# Editing a nanobody against a DUF4156 domain protein

The target was a DUF4156 domain-containing protein from Roseobacteraceae, and the sequence used may be just one domain of it. The binder was a 113-residue nanobody (VHH).

Target sequence: MKLAVAGVVALGVLAGCTDSQNRIAFDGQYFRTKVSKVDKQRHVFTVRIRDVARSLDGAREAGRHAGVSYCVENYGSSKITWAVGPDTPPEELQIVDNTLVFQGVCPQL

Starting nanobody: EVQLVESGGGVVQPGGSLRLSCVASRIIISIHVMAWYRQTPGNQRDWLATIFVDGDTRYADSVKGRFTVSRDNAKNTVYLQMNSLRPEDTALYYCRDKLLGYWGQGTLVTVSS

Predicted complex (target, then binder):
Amino acid sequence: MKLAVAGVVALGVLAGCTDSQNRIAFDGQYFRTKVSKVDKQRHVFTVRIRDVARSLDGAREAGRHAGVSYCVENYGSSKITWAVGPDTPPEELQIVDNTLVFQGVCPQL
Amino acid sequence: EVQLVESGGGVVQPGGSLRLSCVASRIIISIHVMAWYRQTPGNQRDWLATIFVDGDTRYADSVKGRFTVSRDNAKNTVYLQMNSLRPEDTALYYCRDKLLGYWGQGTLVTVSS
């Protein structure tokens, strides 16, 4: 009697460990991003985009996507005000140790 | 009603120095990206310097090596130290909270001989 075991195993594997197929390329490259909360009351967050040297244009769009995803997921809106963000002129960007850093605020609903 | 109040402007001779201050109220500058700009008559505001949350700084090429941005989080104040001033540095100088988009009213710097 083997039939019931196969169904249970498949569900367990899909629930936690396999979300990597949602990765999105930007300018043909993949970037690791981390979004961190700075101030809950003002909805302030930072985005850190690693491996910027792969493509600055790609890293900018990866950071845009990460910020938008964060604000939609936590506050229900993609309308971000960026202090330093994907459309900031290159000379005004913060790049440290091959990591690009953005700061923005998610809108209130 | 965030307020940014610049001070320290004035008249100096070429080669002189000035320190501008920007006192902020109703924001905590330690978690905001802050910047300095200047404007000459008939032109748009020009970016000069940015200070980031972690204390890192960036400068426009026109002022690099002569101007220094810094802050004192305890006083909620951003500074612009301006050295080796030139007549072309004559402008109205603005502090900006880049996170929320607020501007100060500006402080006038005149460099003339």

Numbering runs sequentially along each chain and follows no antibody scheme. The site on the target was mostly strand, comprising Val44, Thr81 to Val84, Gln94 to Val96 and Gln103 to Val105. It also included the helical Glu91 and Glu92 and the loop residues Val38, Asp39 and Leu93.

Every structure and binding effect described here was computed, not measured. Each variant carried one edit to the nanobody and was compared with the running best, initially the starting design.

## Phe52Ala

The binder's Phe52, in CDR2, packed against target Val84 and Gln94. Introduced into this binder, alanine was a large setback for predicted binding. The variant had no reliable binding pose, so its contacts are unknown. A methyl group probably left bare the surface that the ring had covered.

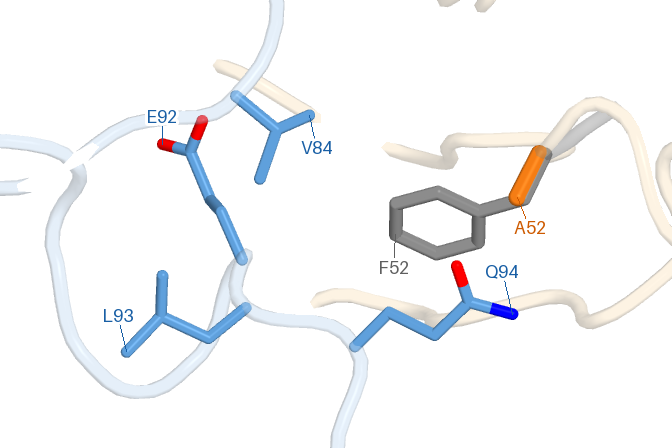
Phe52Ala laid onto the earlier design's pose near target Val84 and Gln94, with the old side chain gray, the new one orange and target residues blue. Only one of the repeated predictions is pictured each time, with dashes for its possible hydrogen bonds; the text counts only contacts that most of the models share.

## Phe52Met

This edit replaced the same ring, lying on target Val84 and Gln94, with a long, flexible hydrophobic chain. The model suggested that it severely hindered recognition of the target. Again no dependable pose emerged. Taken with alanine, this implied that the flat, rigid shape of phenylalanine mattered as well as its hydrophobicity.

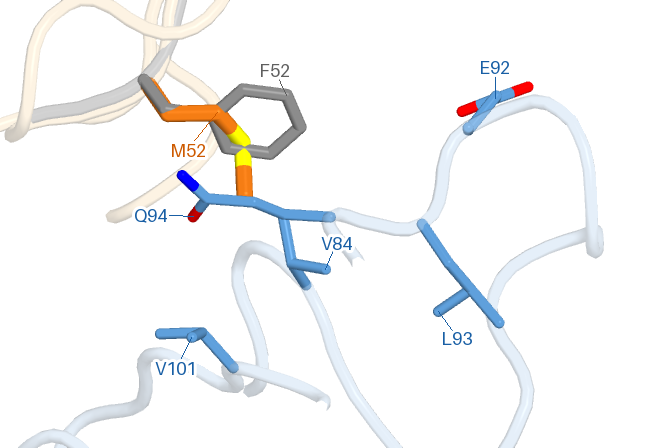
Phe52Met superimposed on the earlier design's pose, with target Val84, Gln94 and Val101.

## Arg58Asn

Arg58, in the binder's CDR2, hydrogen-bonded to the backbone of target Leu93 and Ile95. Per the model, asparagine there probably lowered affinity a great deal. The variant could not be placed on the target with confidence. Asparagine can donate hydrogen bonds, but it likely lacked the reach to span that stretch of backbone.

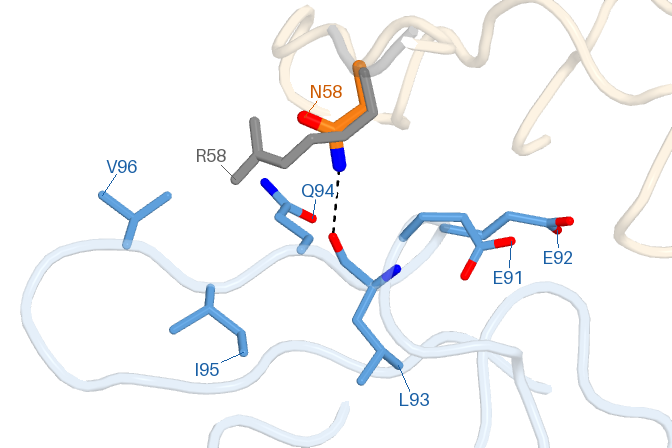
Arg58Asn beside target Leu93, Gln94 and Ile95.

## Asp54Tyr

The binder's Asp54, also in CDR2, formed a hydrogen bond with target Gln94. When tyrosine was introduced, the predicted complex was much weaker. Its geometry was uncertain. A bulky ring was probably a poor substitute for a short carboxylate that could accept a hydrogen bond close to the loop.

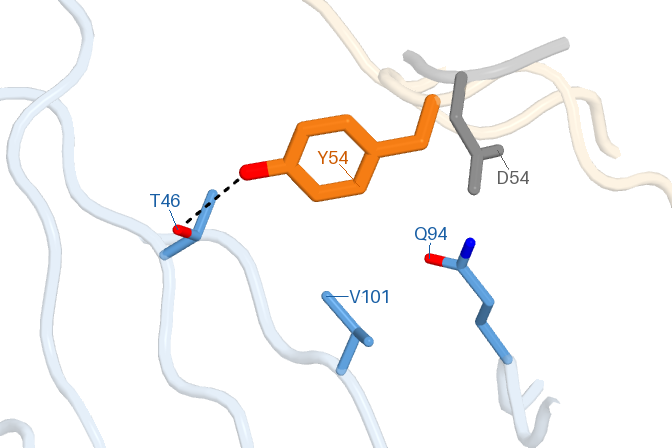
Asp54Tyr with target Thr46, Gln94 and Val101.

## Asp54Leu

Leucine offered a branched shape similar to that of Asp54, the partner of target Gln94, without its polarity. Predicted affinity, with the running best as reference, decreased sharply. No trustworthy pose was found. The likely cause was loss of the polar group, since leucine's side chain cannot hydrogen-bond.

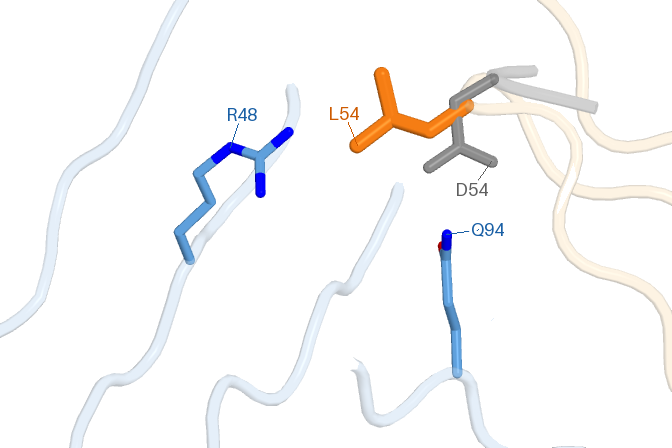
Asp54Leu with target Arg48 and Gln94.

## Lys98Met

Lys98, in the binder's CDR3, packed on target Ala83 and formed a salt bridge with target Glu92. In silico, methionine at this position lowered affinity. The binding mode was left unresolved. Methionine resembles the hydrocarbon stem of lysine but has no charge, which pointed to the salt bridge as the missing contribution.

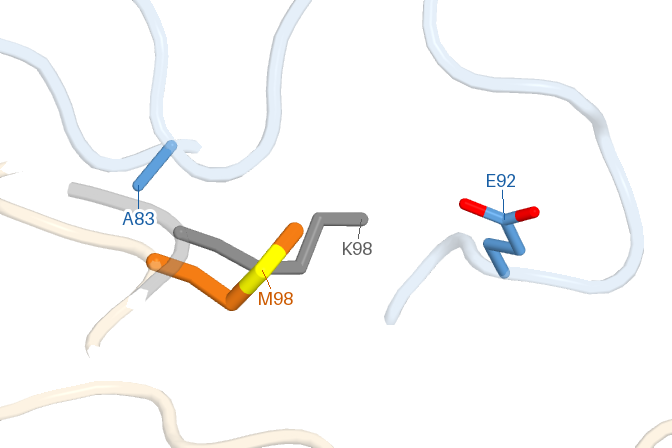
Lys98Met near target Ala83 and Glu92.

## Asp56Val

The binder's Asp56, in CDR2, only grazed target Gln94 and Val96. Introduced into this binder, valine was a setback for predicted binding. It yielded no convincing pose. Such light contacts did not readily explain the loss, though a hydrophobic, beta-branched residue may have suited the CDR2 turn less well than aspartate.

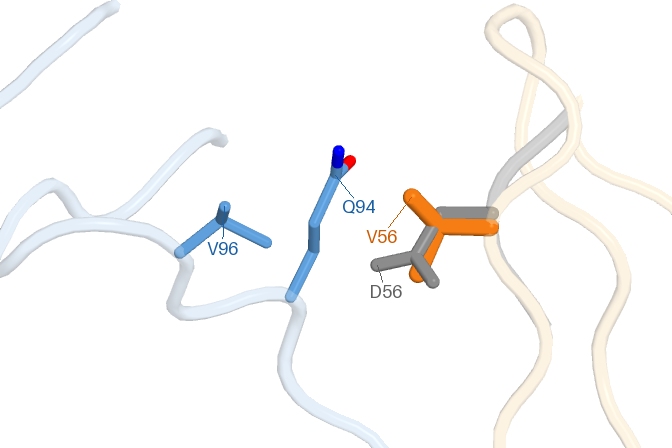
Asp56Val beside target Gln94 and Val96.

## Asp54Pro

This variant put proline in place of the binder aspartate that hydrogen-bonded to target Gln94. The model suggested that the edit greatly hindered recognition. The complex had no well-defined arrangement. Proline may have strained the loop, but the simplest reading was the one shared with tyrosine and leucine: each removed the short polar group facing Gln94.

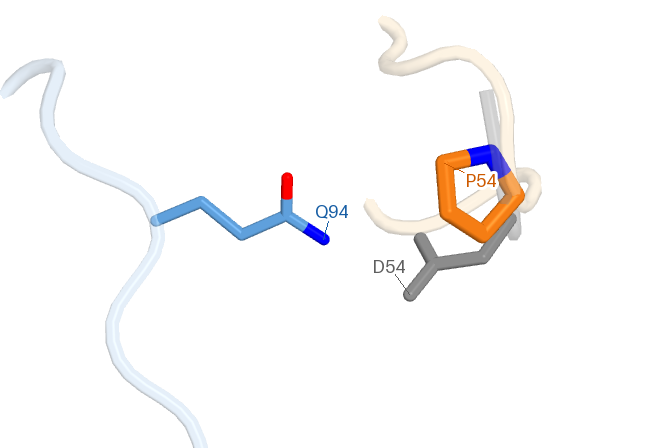
Asp54Pro next to target Gln94.

## Ile28Thr

Ile28, in the binder's CDR1, had no persistent contact with the target. Per the model, threonine there probably boosted affinity, and this variant became the running best. Thr28 made no lasting contact either, so direct interactions did not explain the gain. A smaller, polar side chain that kept the beta branch may have favored a useful CDR1 conformation.

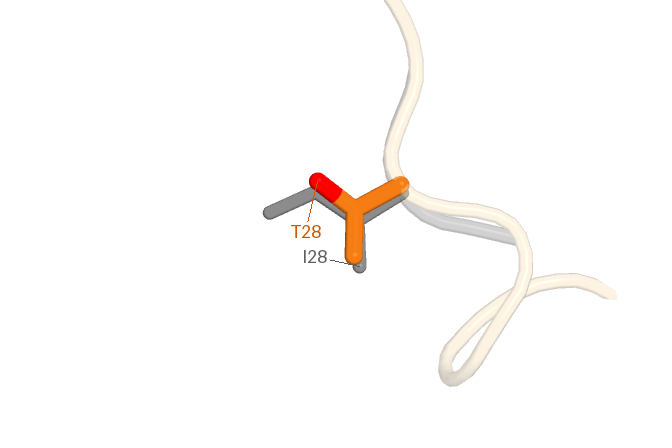
Ile28Thr, with no target residue close enough to be drawn.

## Lys98Tyr

With Thr28 carried forward, the binder's Lys98 still lay on target Ala83 and paired with target Glu92. When tyrosine was introduced, the modelled complex was far weaker. No credible pose was obtained. Like methionine, tyrosine gave up the positive charge, and its ring may also have fitted badly where a slender chain had been.

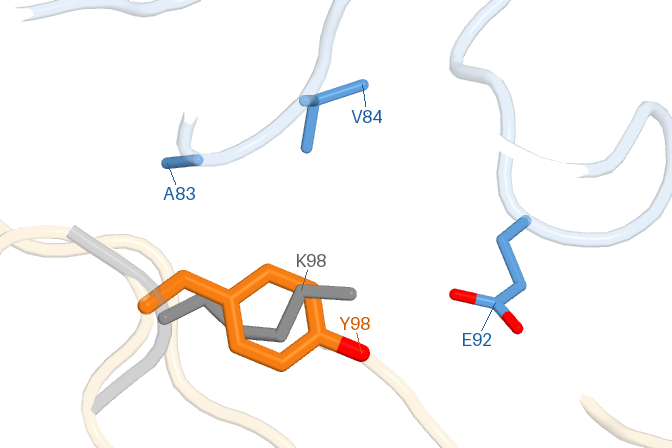
Lys98Tyr laid onto the earlier design's pose, with target Ala83, Val84 and Glu92.

## Phe52Met, repeated

Methionine again replaced the binder's Phe52, which packed on target Val84 and Gln94, this time in the Thr28 background. Predicted affinity fell steeply relative to the running best. The pose was once more unreliable. Agreement across both backgrounds strengthened the inference that this patch favored an aromatic ring.

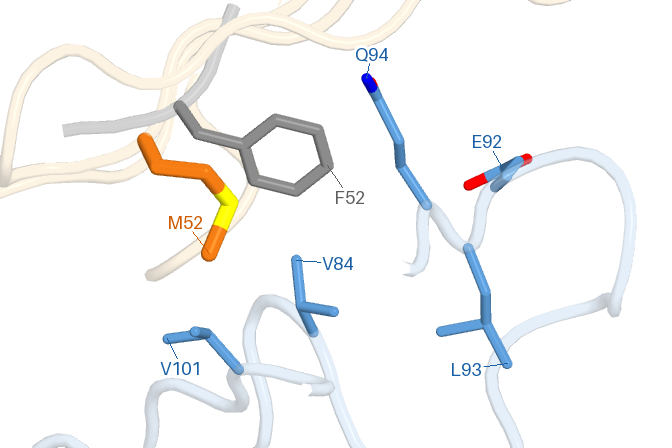
Phe52Met with target Val84, Leu93 and Gln94.

## Val33Ser

Val33, in the binder's CDR1, packed against target Ala83, Val84 and Gln103. In silico, serine lowered affinity substantially. The variant did not settle into a clear pose. Smaller and polar, serine probably could not replace the packing of valine's methyl groups on this largely nonpolar strand surface.

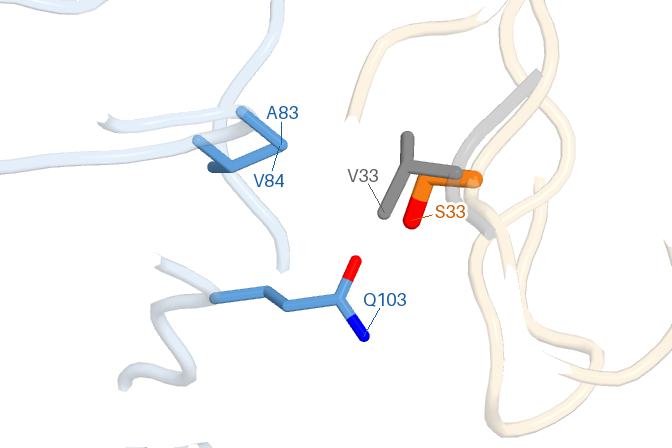
Val33Ser laid onto the earlier design's pose near target Ala83, Val84 and Gln103.

## Val33Asn

Asparagine brought an amide, closer to valine in size, to the same contact with target Ala83, Val84 and Gln103. In this binder it was a major setback for predicted binding. Its contacts could not be assigned reliably. Since both polar replacements fared poorly, the position appeared to need hydrophobic character, even with a glutamine nearby.

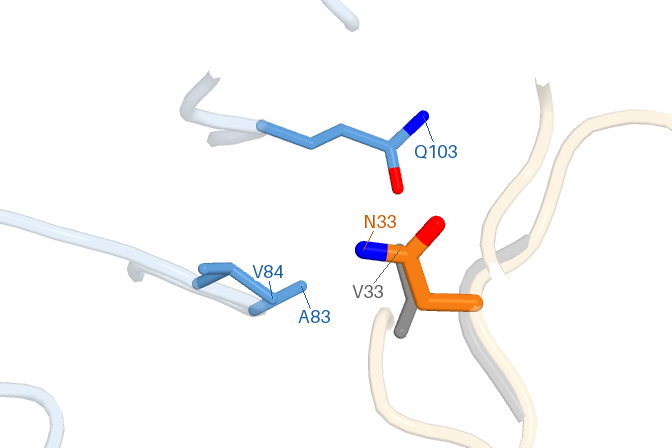
Val33Asn superimposed on the earlier design's pose, with target Ala83, Val84 and Gln103.

## Lys98Ile

Isoleucine replaced the binder lysine that rested on target Ala83 and bridged to target Glu92. The model suggested that this strongly hindered recognition. No secure pose resulted. Flexible, aromatic and branched side chains had now all fallen short here, and their common lack of positive charge was the likeliest reason.

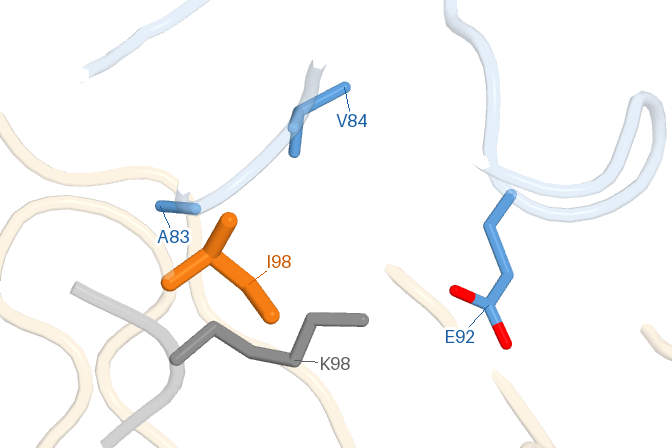
Lys98Ile near target Ala83, Val84 and Glu92.

## Arg58Ser

This edit shortened the binder's Arg58, which hydrogen-bonded to the backbone of target Leu93 and Ile95, to a serine. Per the model, it probably reduced affinity by a wide margin. The placement of the variant was uncertain. As with asparagine, polarity alone seemed insufficient without arginine's length and broad guanidinium group.

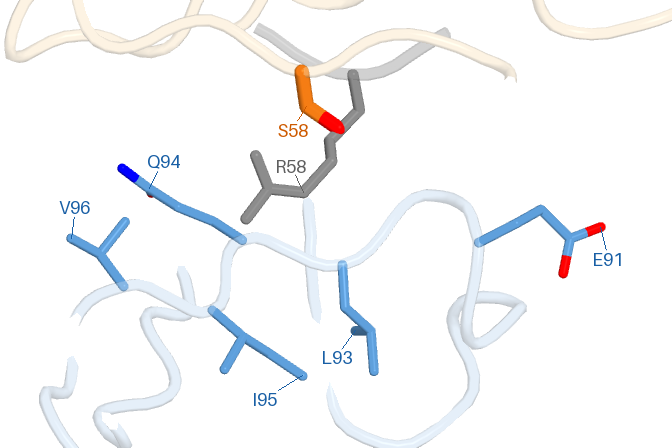
Arg58Ser beside target Leu93, Gln94 and Ile95.

## Asp56Asn

In the running best, the binder's Asp56 hydrogen-bonded to target Gln94 and packed against it, a closer contact than in the starting design. When asparagine was introduced, the predicted complex was weaker. Asn56 merely brushed target Gln94 and Val96, and the hydrogen bond was gone. Because the shape hardly changed, the carboxylate itself probably mattered, a reading also consistent with the valine result.

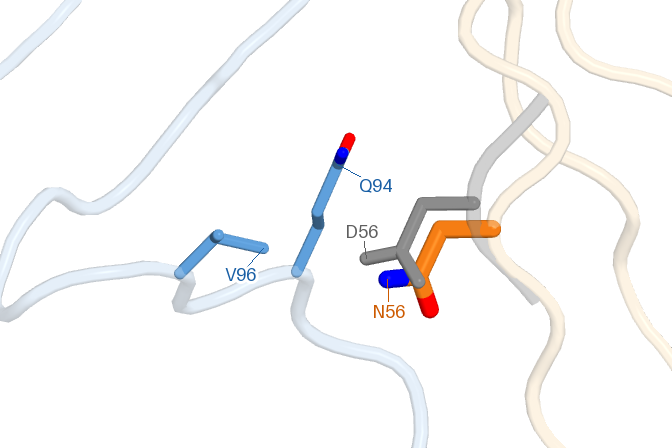
Asp56Asn with target Gln94 and Val96.

## Thr57Ser

Thr57 sat between Asp56 and Arg58 in the binder's CDR2 but had no consistent target contact of its own. With serine there, predicted affinity increased over the running best, and the edit was carried forward. Ser57 likewise held no contact, leaving the gain without a direct explanation. Removing a methyl group may have eased the backbone that positioned its neighbors.

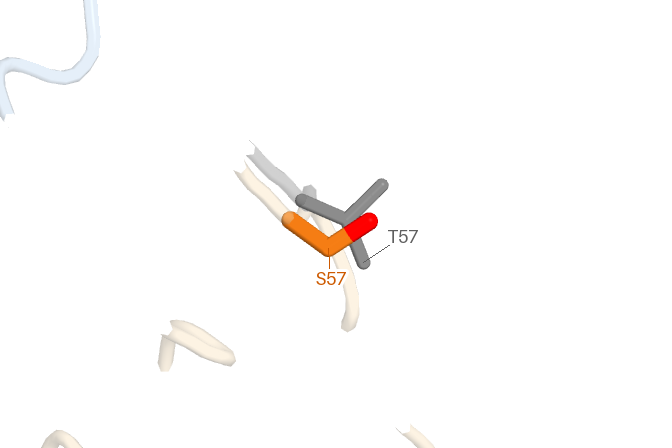
Thr57Ser, with no target residue near enough to be shown.

## Arg58Asn, repeated

With Thr28 and Ser57 in place, asparagine again replaced the binder's Arg58, still bonded to the backbone of target Leu93 and Ile95. In silico, the edit lowered affinity greatly. This time the contacts could be read: Asn58 kept a hydrogen bond to the Leu93 backbone but lost Ile95, and the binder's Asp56 lost its bond to target Gln94. Arginine therefore seemed both to span the target backbone and to help hold the neighboring part of CDR2 in position.

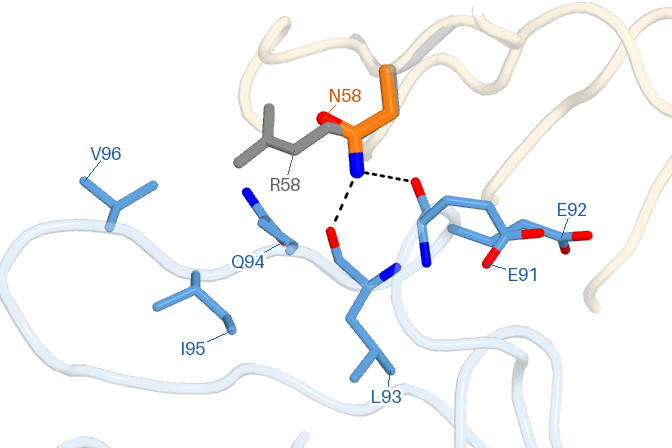
Arg58Asn alongside target Leu93, Gln94, Ile95 and Val96.

## His32Gln

His32, in the binder's CDR1, touched target Gln103 only lightly. Introduced into this binder, glutamine was a large setback for predicted binding. Gln32 had no sustained target contact, but losing so faint an interaction hardly accounted for the effect. The histidine may have shaped the loop between the binder's Ile31 and Val33, both of which engaged the target.

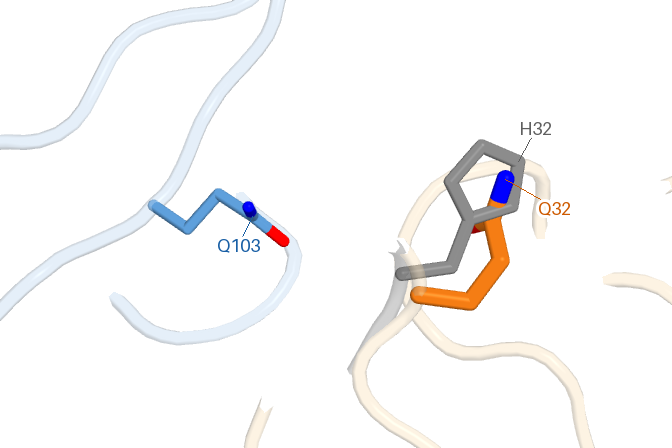
His32Gln near target Gln103.

## The final design

The best design was Ile28Thr/Thr57Ser. Its predicted binding was far better than that of the starting nanobody, although the modelled interface was only moderately confident.

Final nanobody: EVQLVESGGGVVQPGGSLRLSCVASRITISIHVMAWYRQTPGNQRDWLATIFVDGDSRYADSVKGRFTVSRDNAKNTVYLQMNSLRPEDTALYYCRDKLLGYWGQGTLVTVSS

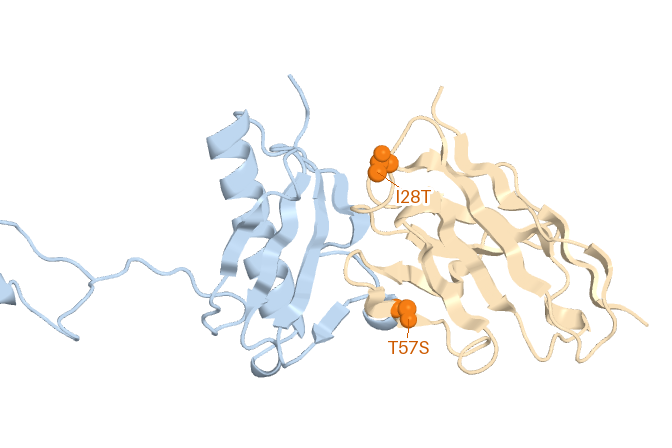
The whole final complex, with the target pale blue, the binder pale orange and the Ile28Thr/Thr57Ser side chains as orange spheres.

## What this target wants from a binder

The predictions favored hydrophobic packing on the target strand around Ala83 and Val84. Binder position 33 preferred valine to serine or asparagine, and position 52 preferred phenylalanine, covering target Val84 and Gln94, to alanine or methionine.

Beside that patch, they favored specific charged side chains. The binder's Asp54 and Asp56 hydrogen-bonded to target Gln94, its Arg58 reached the backbone of target Leu93 and Ile95, and its Lys98 paired with target Glu92. The edits to avoid were those that removed these charges or shortened the arginine, including one as mild as Asp56Asn. His32 was also worth keeping despite its light contact.

Other binder residues contributed in the final model but were never varied. Ile31 packed on target Val38 and, like Val33, made a backbone hydrogen bond with target Gln103. Framework Trp47 lay against target Glu91 and Glu92, while Leu99 packed on target Val44, Ala83 and Gln103 to Val105.

Both predicted gains came from modest size reductions at loop positions with no steady target contact, and their mechanism remained unclear. Overall, the predictions favored retaining Thr28 and Ser57, preserving the contacting side chains, and exploring conservative edits in the loops around them.